# Side-chain swaps in a minibinder against a DUF3757 domain-containing protein

The binder covered a patch of β-strands and neighbouring loops on its target, a DUF3757 domain-containing protein. The strands offered a largely hydrophobic surface bordered by charged side chains, and one loop presented a phenylalanine. The binder, a helical protein of 63 residues, laid its second helix across the patch and reached the loop with its third. All structures and outcomes here came from computational modelling and remain untested predictions.

Target sequence: MIKKIVCMCLLAAAGIAQAKADQGCPYPSSIRYVQGYFQATDGQVHWRSSEVGHRDFIDVFIGALFTPGKGQERVDGYLERCIYRTGGGQVVALRYGGSREVDSMSLTGTLHWRLASDAFGQPAYICQDSQPDNCSFTVRHSKP

Starting binder sequence: MSKEEKELEKEIKKLAKAVYKKMKKNGKSEIEEAFIQIKFERAKNEKELKAFLKALKRLKEQV

A model of the two together, with the target as the first chain:
Amino acid sequence: MIKKIVCMCLLAAAGIAQAKADQGCPYPSSIRYVQGYFQATDGQVHWRSSEVGHRDFIDVFIGALFTPGKGQERVDGYLERCIYRTGGGQVVALRYGGSREVDSMSLTGTLHWRLASDAFGQPAYICQDSQPDNCSFTVRHSKP
Amino acid sequence: MSKEEKELEKEIKKLAKAVYKKMKKNGKSEIEEAFIQIKFERAKNEKELKAFLKALKRLKEQV
């Protein structure tokens, strides 16, 4: 009787732990210039810049941009870019990607994300922090 | 990509470099530069590239 109850509790804990994973922007040290792109891989997640015509390295993390959900909400939006400065002083932005289709994303590091307007008047959440993992979010995948 | 789209992209890249220099001189955040890069990436055809070029010209005057 007691053994069955303990097994059920362990299964429930394992299921909860697998349902949630906070993510941040990749650390500069994990980003490589490969075949014209700045790229980083973190498990199934693949970050990639637009094409850059010259080899360089990522020097420092600048911040991140998030497109809000309906009504300027922190939930059900999407992470636009993680933003870096290169050794040569260029601004480079990496896009979230990977093999799993994304349904939506939601912000978690609420103290680090603020609502602002972009240069063209559109709403966006901005994270300006020296630590990439403070610009945190979660991902809802459409299907496993 | 068409010849017209390639010429528009070349003009936009040149103008964007001038805008980035002016933004840096005027103390604008590098996040502002990233907004411009993202908007450029989203322009998929000649119509959208022309609209972006026009917007970028206005932004240069305001920076």

In the starting design, the binder's Ile31, Ala34 and Phe35 lay against a hydrophobic area that included the target's Leu65, Ile83 and Ile126. Binder residues Glu30, Glu41 and Arg42 formed salt bridges with the target's Arg85, Arg81 and Glu80, respectively. The binder's Ile36, Lys39, Phe52, Ala55 and Leu59 gathered around the target's Phe120. Each trial was made on the best design so far and compared with it.

## Trial 1: Glu33 to Gln

Swapping Glu33 to Gln in the second helix lowered the predicted affinity. Both side chains rested against the target's Val91, and the binder's Ile31 picked up a contact with the target's Ile62. Glutamine is about the size of glutamate but uncharged, and the contacts did not explain the drop. The starting design was retained.

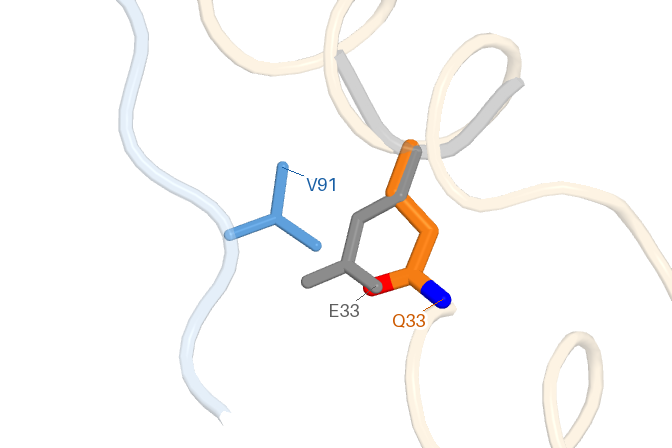
Glu33 to Gln beside the target's Val91, with the old side chain in gray, the new one in orange and target residues in blue. The close-ups each come from a single predicted structure, whose polar contacts are dashed; a bond that most other predictions lack is treated as absent in the text.

## Trial 2: Ile36 to Val

With Ile36 changed to Val, the predicted affinity was higher. This second-helix position touched the target's Phe120 before and after, while the binder's Leu59 gained a contact with the target's Ala119. Valine keeps the branched, hydrophobic character of isoleucine with one carbon fewer, which may have let the loop settle closer to the binder. Val36 was carried forward.

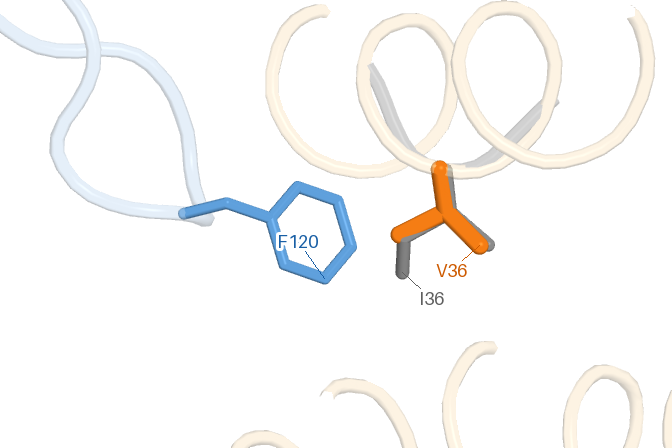
Ile36 to Val, shown with the target's Phe120.

## Trial 3: Glu30 to Lys

Replacing Glu30 with Lys gave a much lower predicted affinity. Near the start of the second helix, the glutamate had paired with the target's Arg85 and lain against its Ile62 and Val91. Lysine kept only the Val91 contact. The binder also lost a hydrogen bond from Ser29 to the target's Gln128, along with contacts from Ile31 to the target's Ile126 and from Phe35 to its Ala124. A positive charge facing an arginine probably turned attraction into repulsion and loosened this end of the helix. Glu30 stayed.

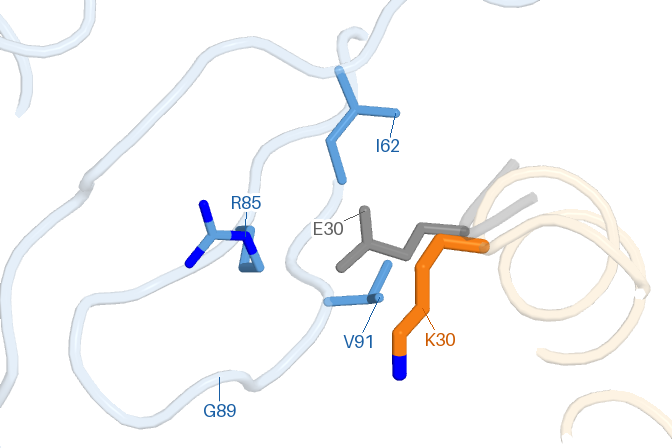
Glu30 to Lys among the target's Ile62, Arg85, Gly89 and Val91.

## Trial 4: Ile31 to Glu and Glu33 to Asp

When Ile31 became Glu and Glu33 became Asp, the predicted affinity fell sharply. The isoleucine had sat among the target's Ile62, Ile83, Ile126 and Gln128, and Glu33 had touched its Val91. The variant could not be placed reliably on the target, so its contacts were unknown. Burying a carboxylate among hydrophobic side chains is costly, which made Glu31 the likelier cause, though the two swaps were not separated. Neither was kept.

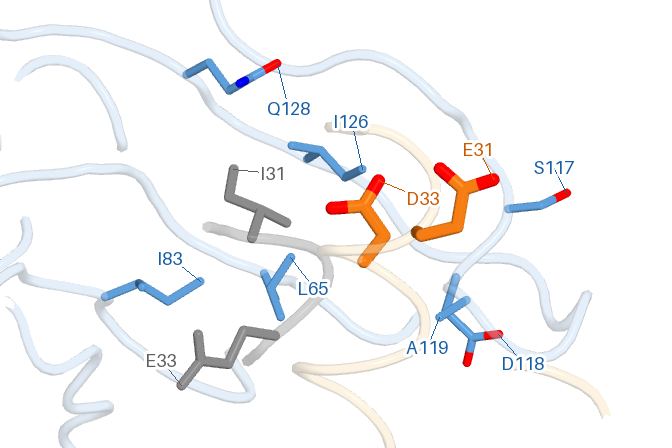
Ile31 to Glu and Glu33 to Asp, overlaid on the earlier design's pose near the target's Leu65, Ile83, Ala119, Ile126 and Gln128.

## Trial 5: Phe35 to Ser and Arg42 to Lys

Two swaps in the second helix, Phe35 to Ser and Arg42 to Lys, together raised the predicted affinity. The phenylalanine had spread across the target's Leu65, Asp118, Ala119, Ala124 and Ile126. Serine touched Asp118 and made a hydrogen bond to the backbone of Ala119. Lys42 preserved the salt bridge to the target's Glu80, while the binder's Ser29 lost its hydrogen bond to the target's Gln128.

A small polar side chain may have suited the edge of the loop better than a bulky ring, but the gain could not be assigned to either swap alone. Ser35 and Lys42 joined Val36 in the best design so far.

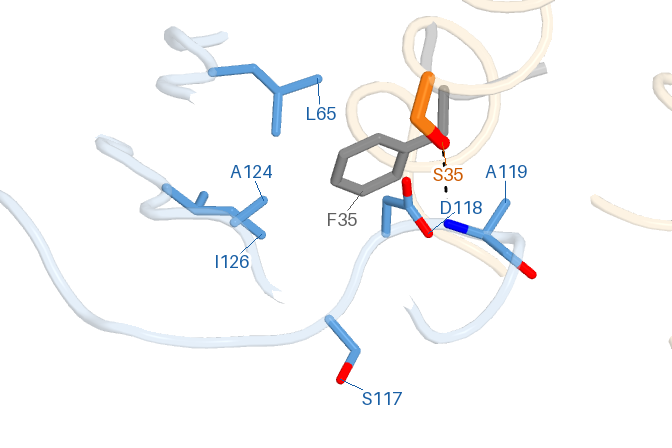
Phe35 to Ser, with the target's Leu65, Ser117, Asp118, Ala119, Ala124 and Ile126.

## Trial 6: Glu33 to Gln

On this new background, Glu33 to Gln left the predicted affinity about the same. Position 33 still leaned on the target's Val91, and the binder's Gln37 now packed against that valine too. The same swap had been unfavorable in the starting design, so its effect seemed to depend on the surrounding sequence. It was not adopted.

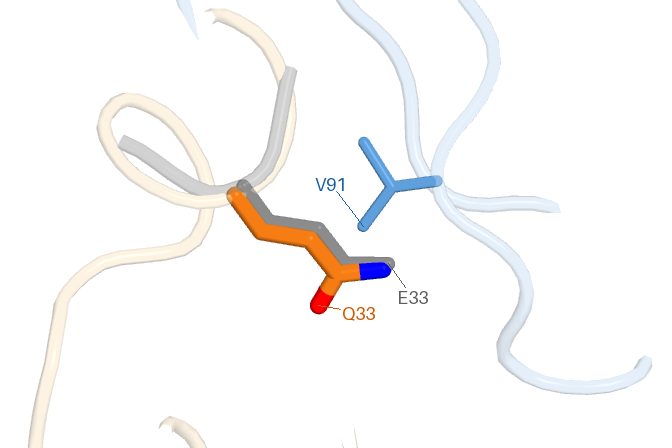
Glu33 to Gln next to the target's Val91.

## Trial 7: Glu4 to Ile and Ala55 to Lys

Combining Glu4 to Ile with Ala55 to Lys made little difference to the predicted affinity. Position 4, in the first helix, had no lasting contact with the target in either form. In the third helix, Lys55 met the target's Phe120 as alanine had. The hydrocarbon part of a lysine can lie against a ring while its charge stays in water, which may explain the tolerance. Both swaps were set aside.

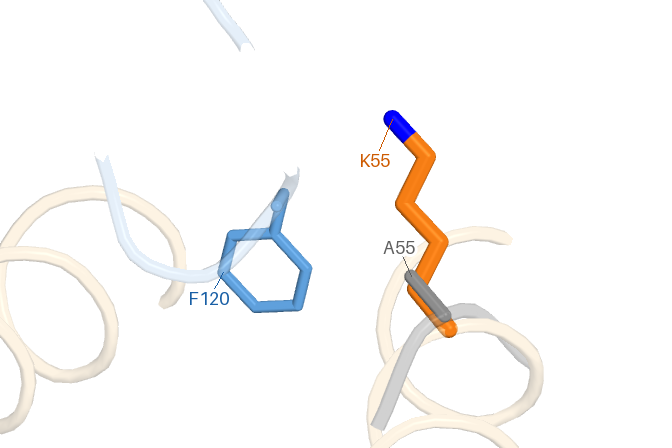
Ala55 to Lys beside the target's Phe120.

## Trial 8: Ala55 to Ser

The predicted affinity held steady when Ala55 was swapped to Ser. Serine, which adds only a hydroxyl group, maintained the contact with the target's Phe120. Since a long charged residue and a small polar one both fitted, this position probably lay at the rim of the interface. Ala55 remained.

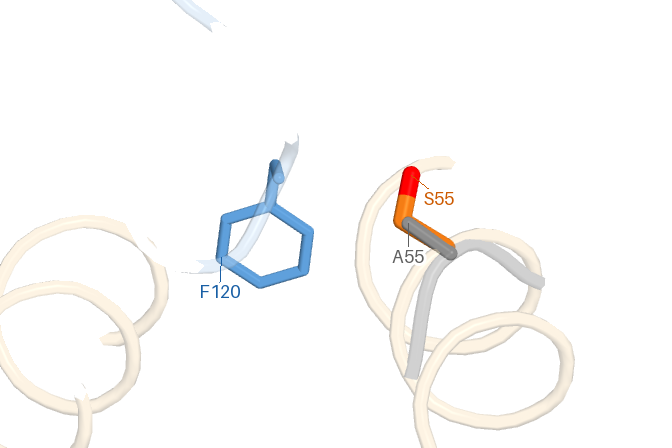
Ala55 to Ser, shown with the target's Phe120.

## Trial 9: Glu32 to Asp and Ala55 to Lys

Glu32 to Asp, paired with Ala55 to Lys, produced no clear change in predicted affinity. In the second helix, Glu32 had only grazed the target's Ala119, whereas the shorter aspartate packed against it. The binder's Ser35 lost its hydrogen bond to the backbone of that alanine, and Lys55 again touched the target's Phe120. The gain and loss at the loop may have offset each other. The pair was not kept.

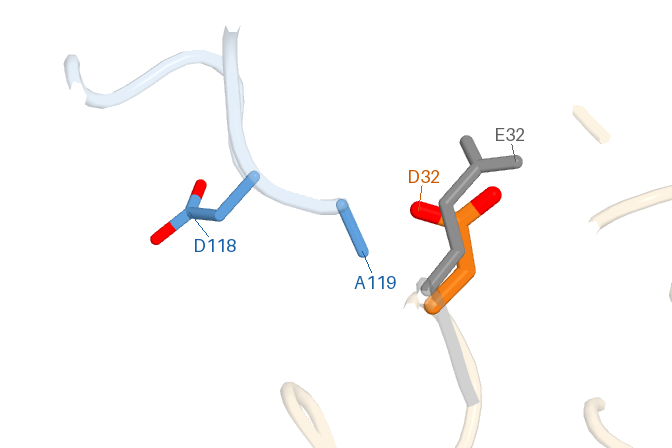
Glu32 to Asp near the target's Asp118 and Ala119.

## Trial 10: Glu32 to Asp

Glu32 to Asp alone also left the predicted affinity essentially unchanged. Asp32 again lay against the target's Ala119, and the hydrogen bond from the binder's Ser35 again disappeared. This tied the exchange to the aspartate and suggested that the bond was dispensable, at least when another contact took its place. Glu32 was retained.

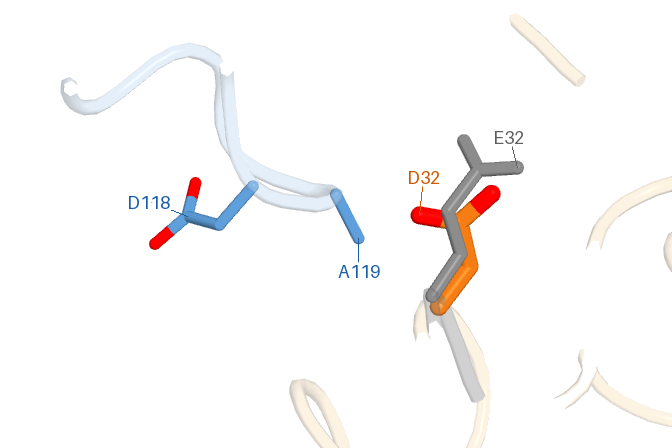
Glu32 to Asp, with the target's loop-side residues Asp118 and Ala119.

## Trial 11: Ile31 to Tyr and Val36 to Ile

The predicted affinity was far lower with Ile31 changed to Tyr and Val36 returned to Ile. Ile31 had nestled among the target's Ile62, Leu65, Ile83, Ile126 and Gln128. Tyrosine kept those neighbours, reached Gly63 and formed hydrogen bonds to the backbone of Ile62 and Cys127. Ile36 touched the target's Phe120 as valine had, and the binder's Glu32 came against the target's Ala119.

The ring may have been too large for the site despite its added contacts. However, Ile36 had already fared worse than Val in trial 2, so the loss could not be laid on tyrosine alone. Both swaps were dropped.

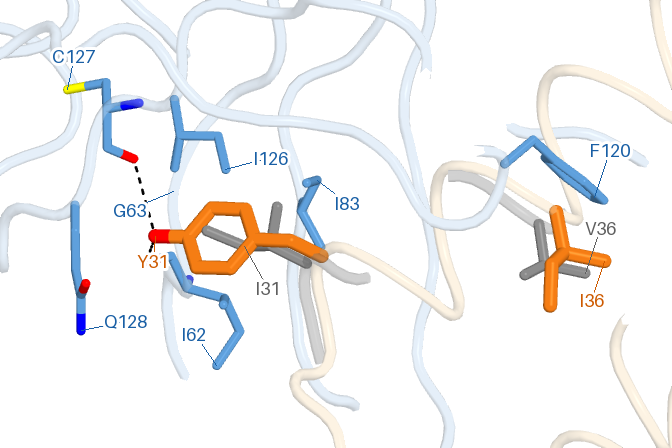
Ile31 to Tyr and Val36 to Ile, with the target's Ile62, Gly63, Ile83, Phe120, Ile126, Cys127 and Gln128.

## Trial 12: Lys25 to Glu and Glu32 to Asp

Swapping Lys25 to Glu along with Glu32 to Asp gave a similar predicted affinity. Position 25, in the first helix, made no persistent target contact with either charge. Asp32 once more gained packing on the target's Ala119 while the binder's Ser35 lost its hydrogen bond there. The charge reversal was probably too far from the interface to matter, and the best design so far stood.

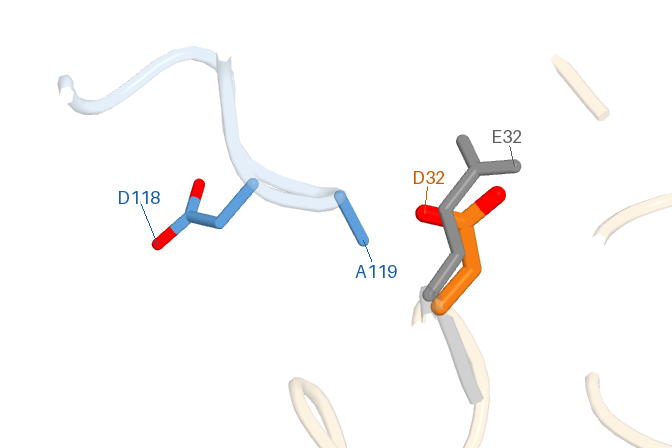
Glu32 to Asp alongside the target's Asp118 and Ala119.

## Trial 13: Ala55 to Lys

By itself, Ala55 to Lys had no appreciable effect on the predicted affinity. The contact with the target's Phe120 persisted, as in trials 7 and 9. It was therefore unlikely that the partner swaps in those trials had masked a large effect of lysine. Alanine stayed in place.

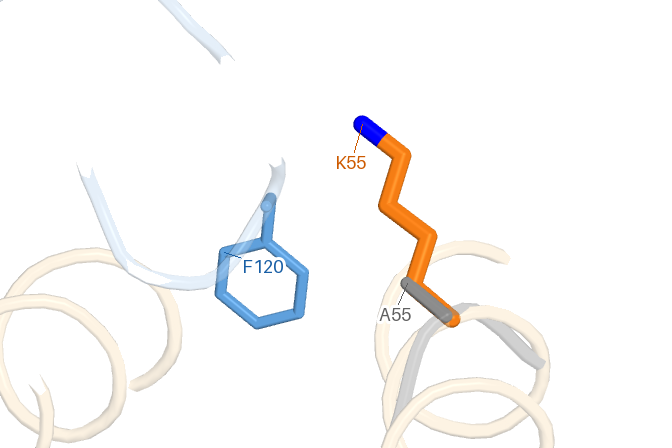
Ala55 to Lys against the target's Phe120.

## Trial 14: Lys39 to Val

Changing Lys39 to Val kept the predicted affinity at about the same level. Both residues reached the target's Phe120 from the second helix. The lysine had presumably contributed through its hydrocarbon stem rather than its charge, and valine could supply a comparable surface. The swap was not carried forward.

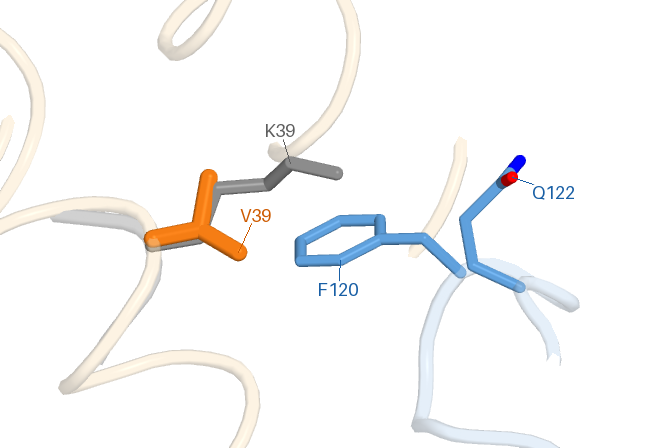
Lys39 to Val near the target's Phe120 and Gln122.

## Trial 15: Leu59 to Ser

Leu59 to Ser, in the third helix, reduced the predicted affinity. Leucine had covered the target's Ala119 and Phe120, while serine reached only Phe120. The missing Ala119 contact was the one that had appeared with Val36 in trial 2. A sizeable hydrophobic side chain here probably helped shield the loop from water, and Leu59 was kept.

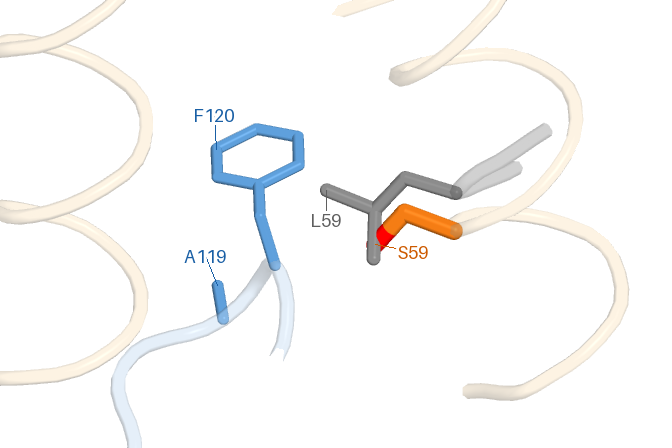
Leu59 to Ser, with the target's Ala119 and Phe120.

## Trial 16: Ile31 to Met

The predicted affinity went down when Ile31 was replaced by Met. Methionine retained the contacts with the target's Ile62, Leu65, Ile83, Ile126 and Gln128 and extended to Gly63 and Ala64. As with tyrosine, a longer reach brought no benefit. The compact, branched isoleucine probably fitted more snugly and had less flexibility to lose on binding. Ile31 remained.

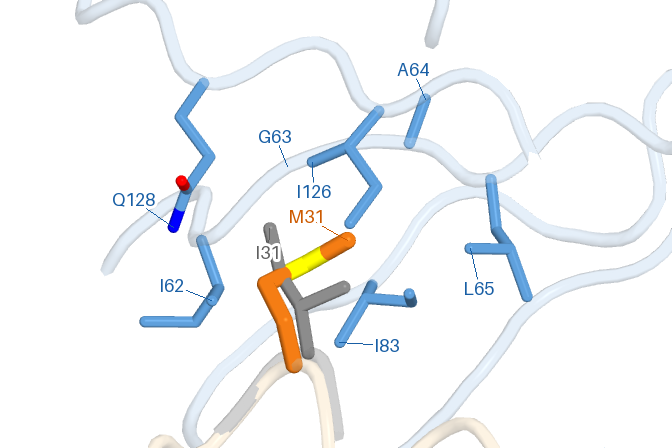
Ile31 to Met among the target's Ile62, Gly63, Ala64, Leu65, Ile83, Ile126 and Gln128.

## Trial 17: Met23 to Ser

A large fall in predicted affinity followed the swap of Met23 to Ser. This first-helix methionine had only brushed the target's Ala119, and serine made no stable contact with the target. So faint a contact did not account for the result. Methionine may have helped hold the binder's own helices in position, but that was not established. The swap was discarded.

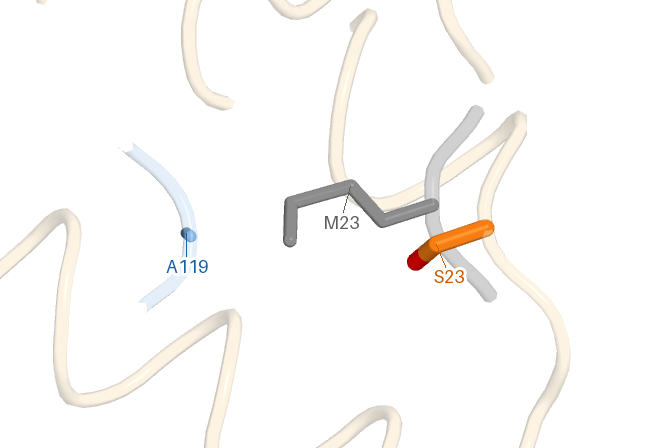
Met23 to Ser, shown with the target's Ala119.

## Trial 18: Glu32 to Gln and Val36 to Ala

Glu32 to Gln with Val36 to Ala left the predicted affinity roughly where it was. Where glutamate had scarcely met the target's Ala119, glutamine formed hydrogen bonds to the backbone of Ser117 and Ala119, something its amide group is well suited to do. Ala36 still touched the target's Phe120. The new bonds may have compensated for a smaller hydrophobic surface, or both swaps may have been neutral. Neither was adopted.

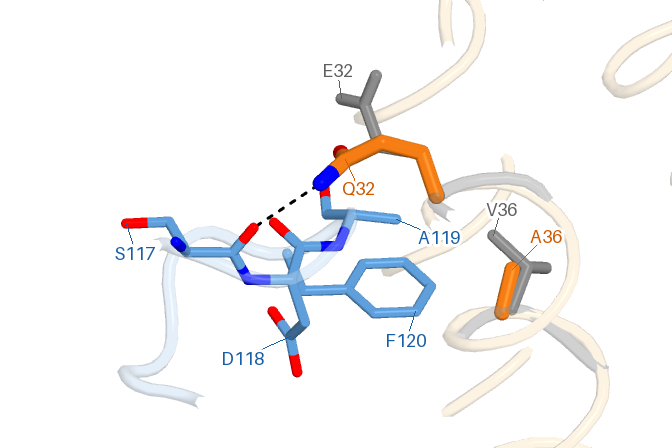
Glu32 to Gln and Val36 to Ala, with the target's Ser117, Asp118, Ala119 and Phe120.

## The final design

The best design overall came from trial 5 and carried Phe35 to Ser, Ile36 to Val and Arg42 to Lys. Its predicted affinity was much higher than that of the starting design, and its interface was modelled with confidence.

Final binder sequence: MSKEEKELEKEIKKLAKAVYKKMKKNGKSEIEEASVQIKFEKAKNEKELKAFLKALKRLKEQV

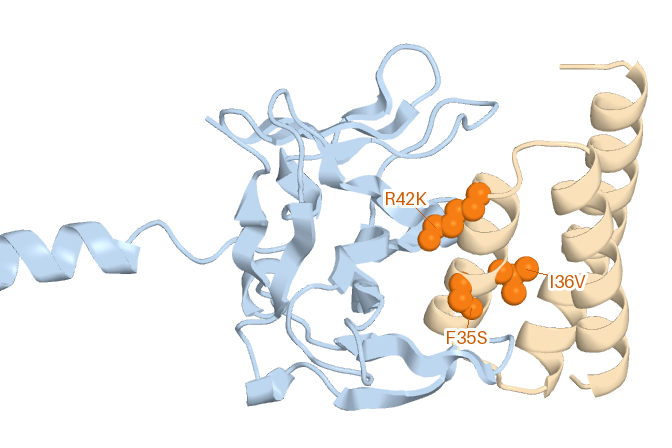
The whole final complex, with the target in pale blue, the binder in pale orange and the side chains that differ from the start as orange spheres.

## What this target wants from a binder

On the strands, the predictions favored a compact, branched hydrophobic residue at binder position 31, seated among the target's Ile62, Leu65, Ile83 and Ile126. Isoleucine did better than methionine, and the variants with tyrosine or glutamate, each carrying a second swap, did far worse. Position 30 was best left acidic, facing the target's Arg85.

The final model also paired the binder's Glu41 with the target's Arg81 and Ser50, and Lys42 with its Glu80. The binder's Gln37 bonded to the backbone of the target's Val91, while Ala34 and Ile38 lay against its Ile83 and Arg81. Of these positions only 42 was varied, and it stayed basic.

Around the target's Ala119 and Phe120, the predictions favored valine over isoleucine at binder position 36 and leucine over serine at 59, with the untested Phe52 also meeting the ring. Ser35 was favored over phenylalanine in combination with Lys42. Positions 32, 39 and 55 tolerated the alternatives tried.

The modelled results argued against a positive charge at 30, a longer, bulkier or charged residue at 31, and a small polar residue in place of Leu59 or Met23, even though Met23 hardly met the target. Extra contacts alone were no guarantee of higher predicted affinity.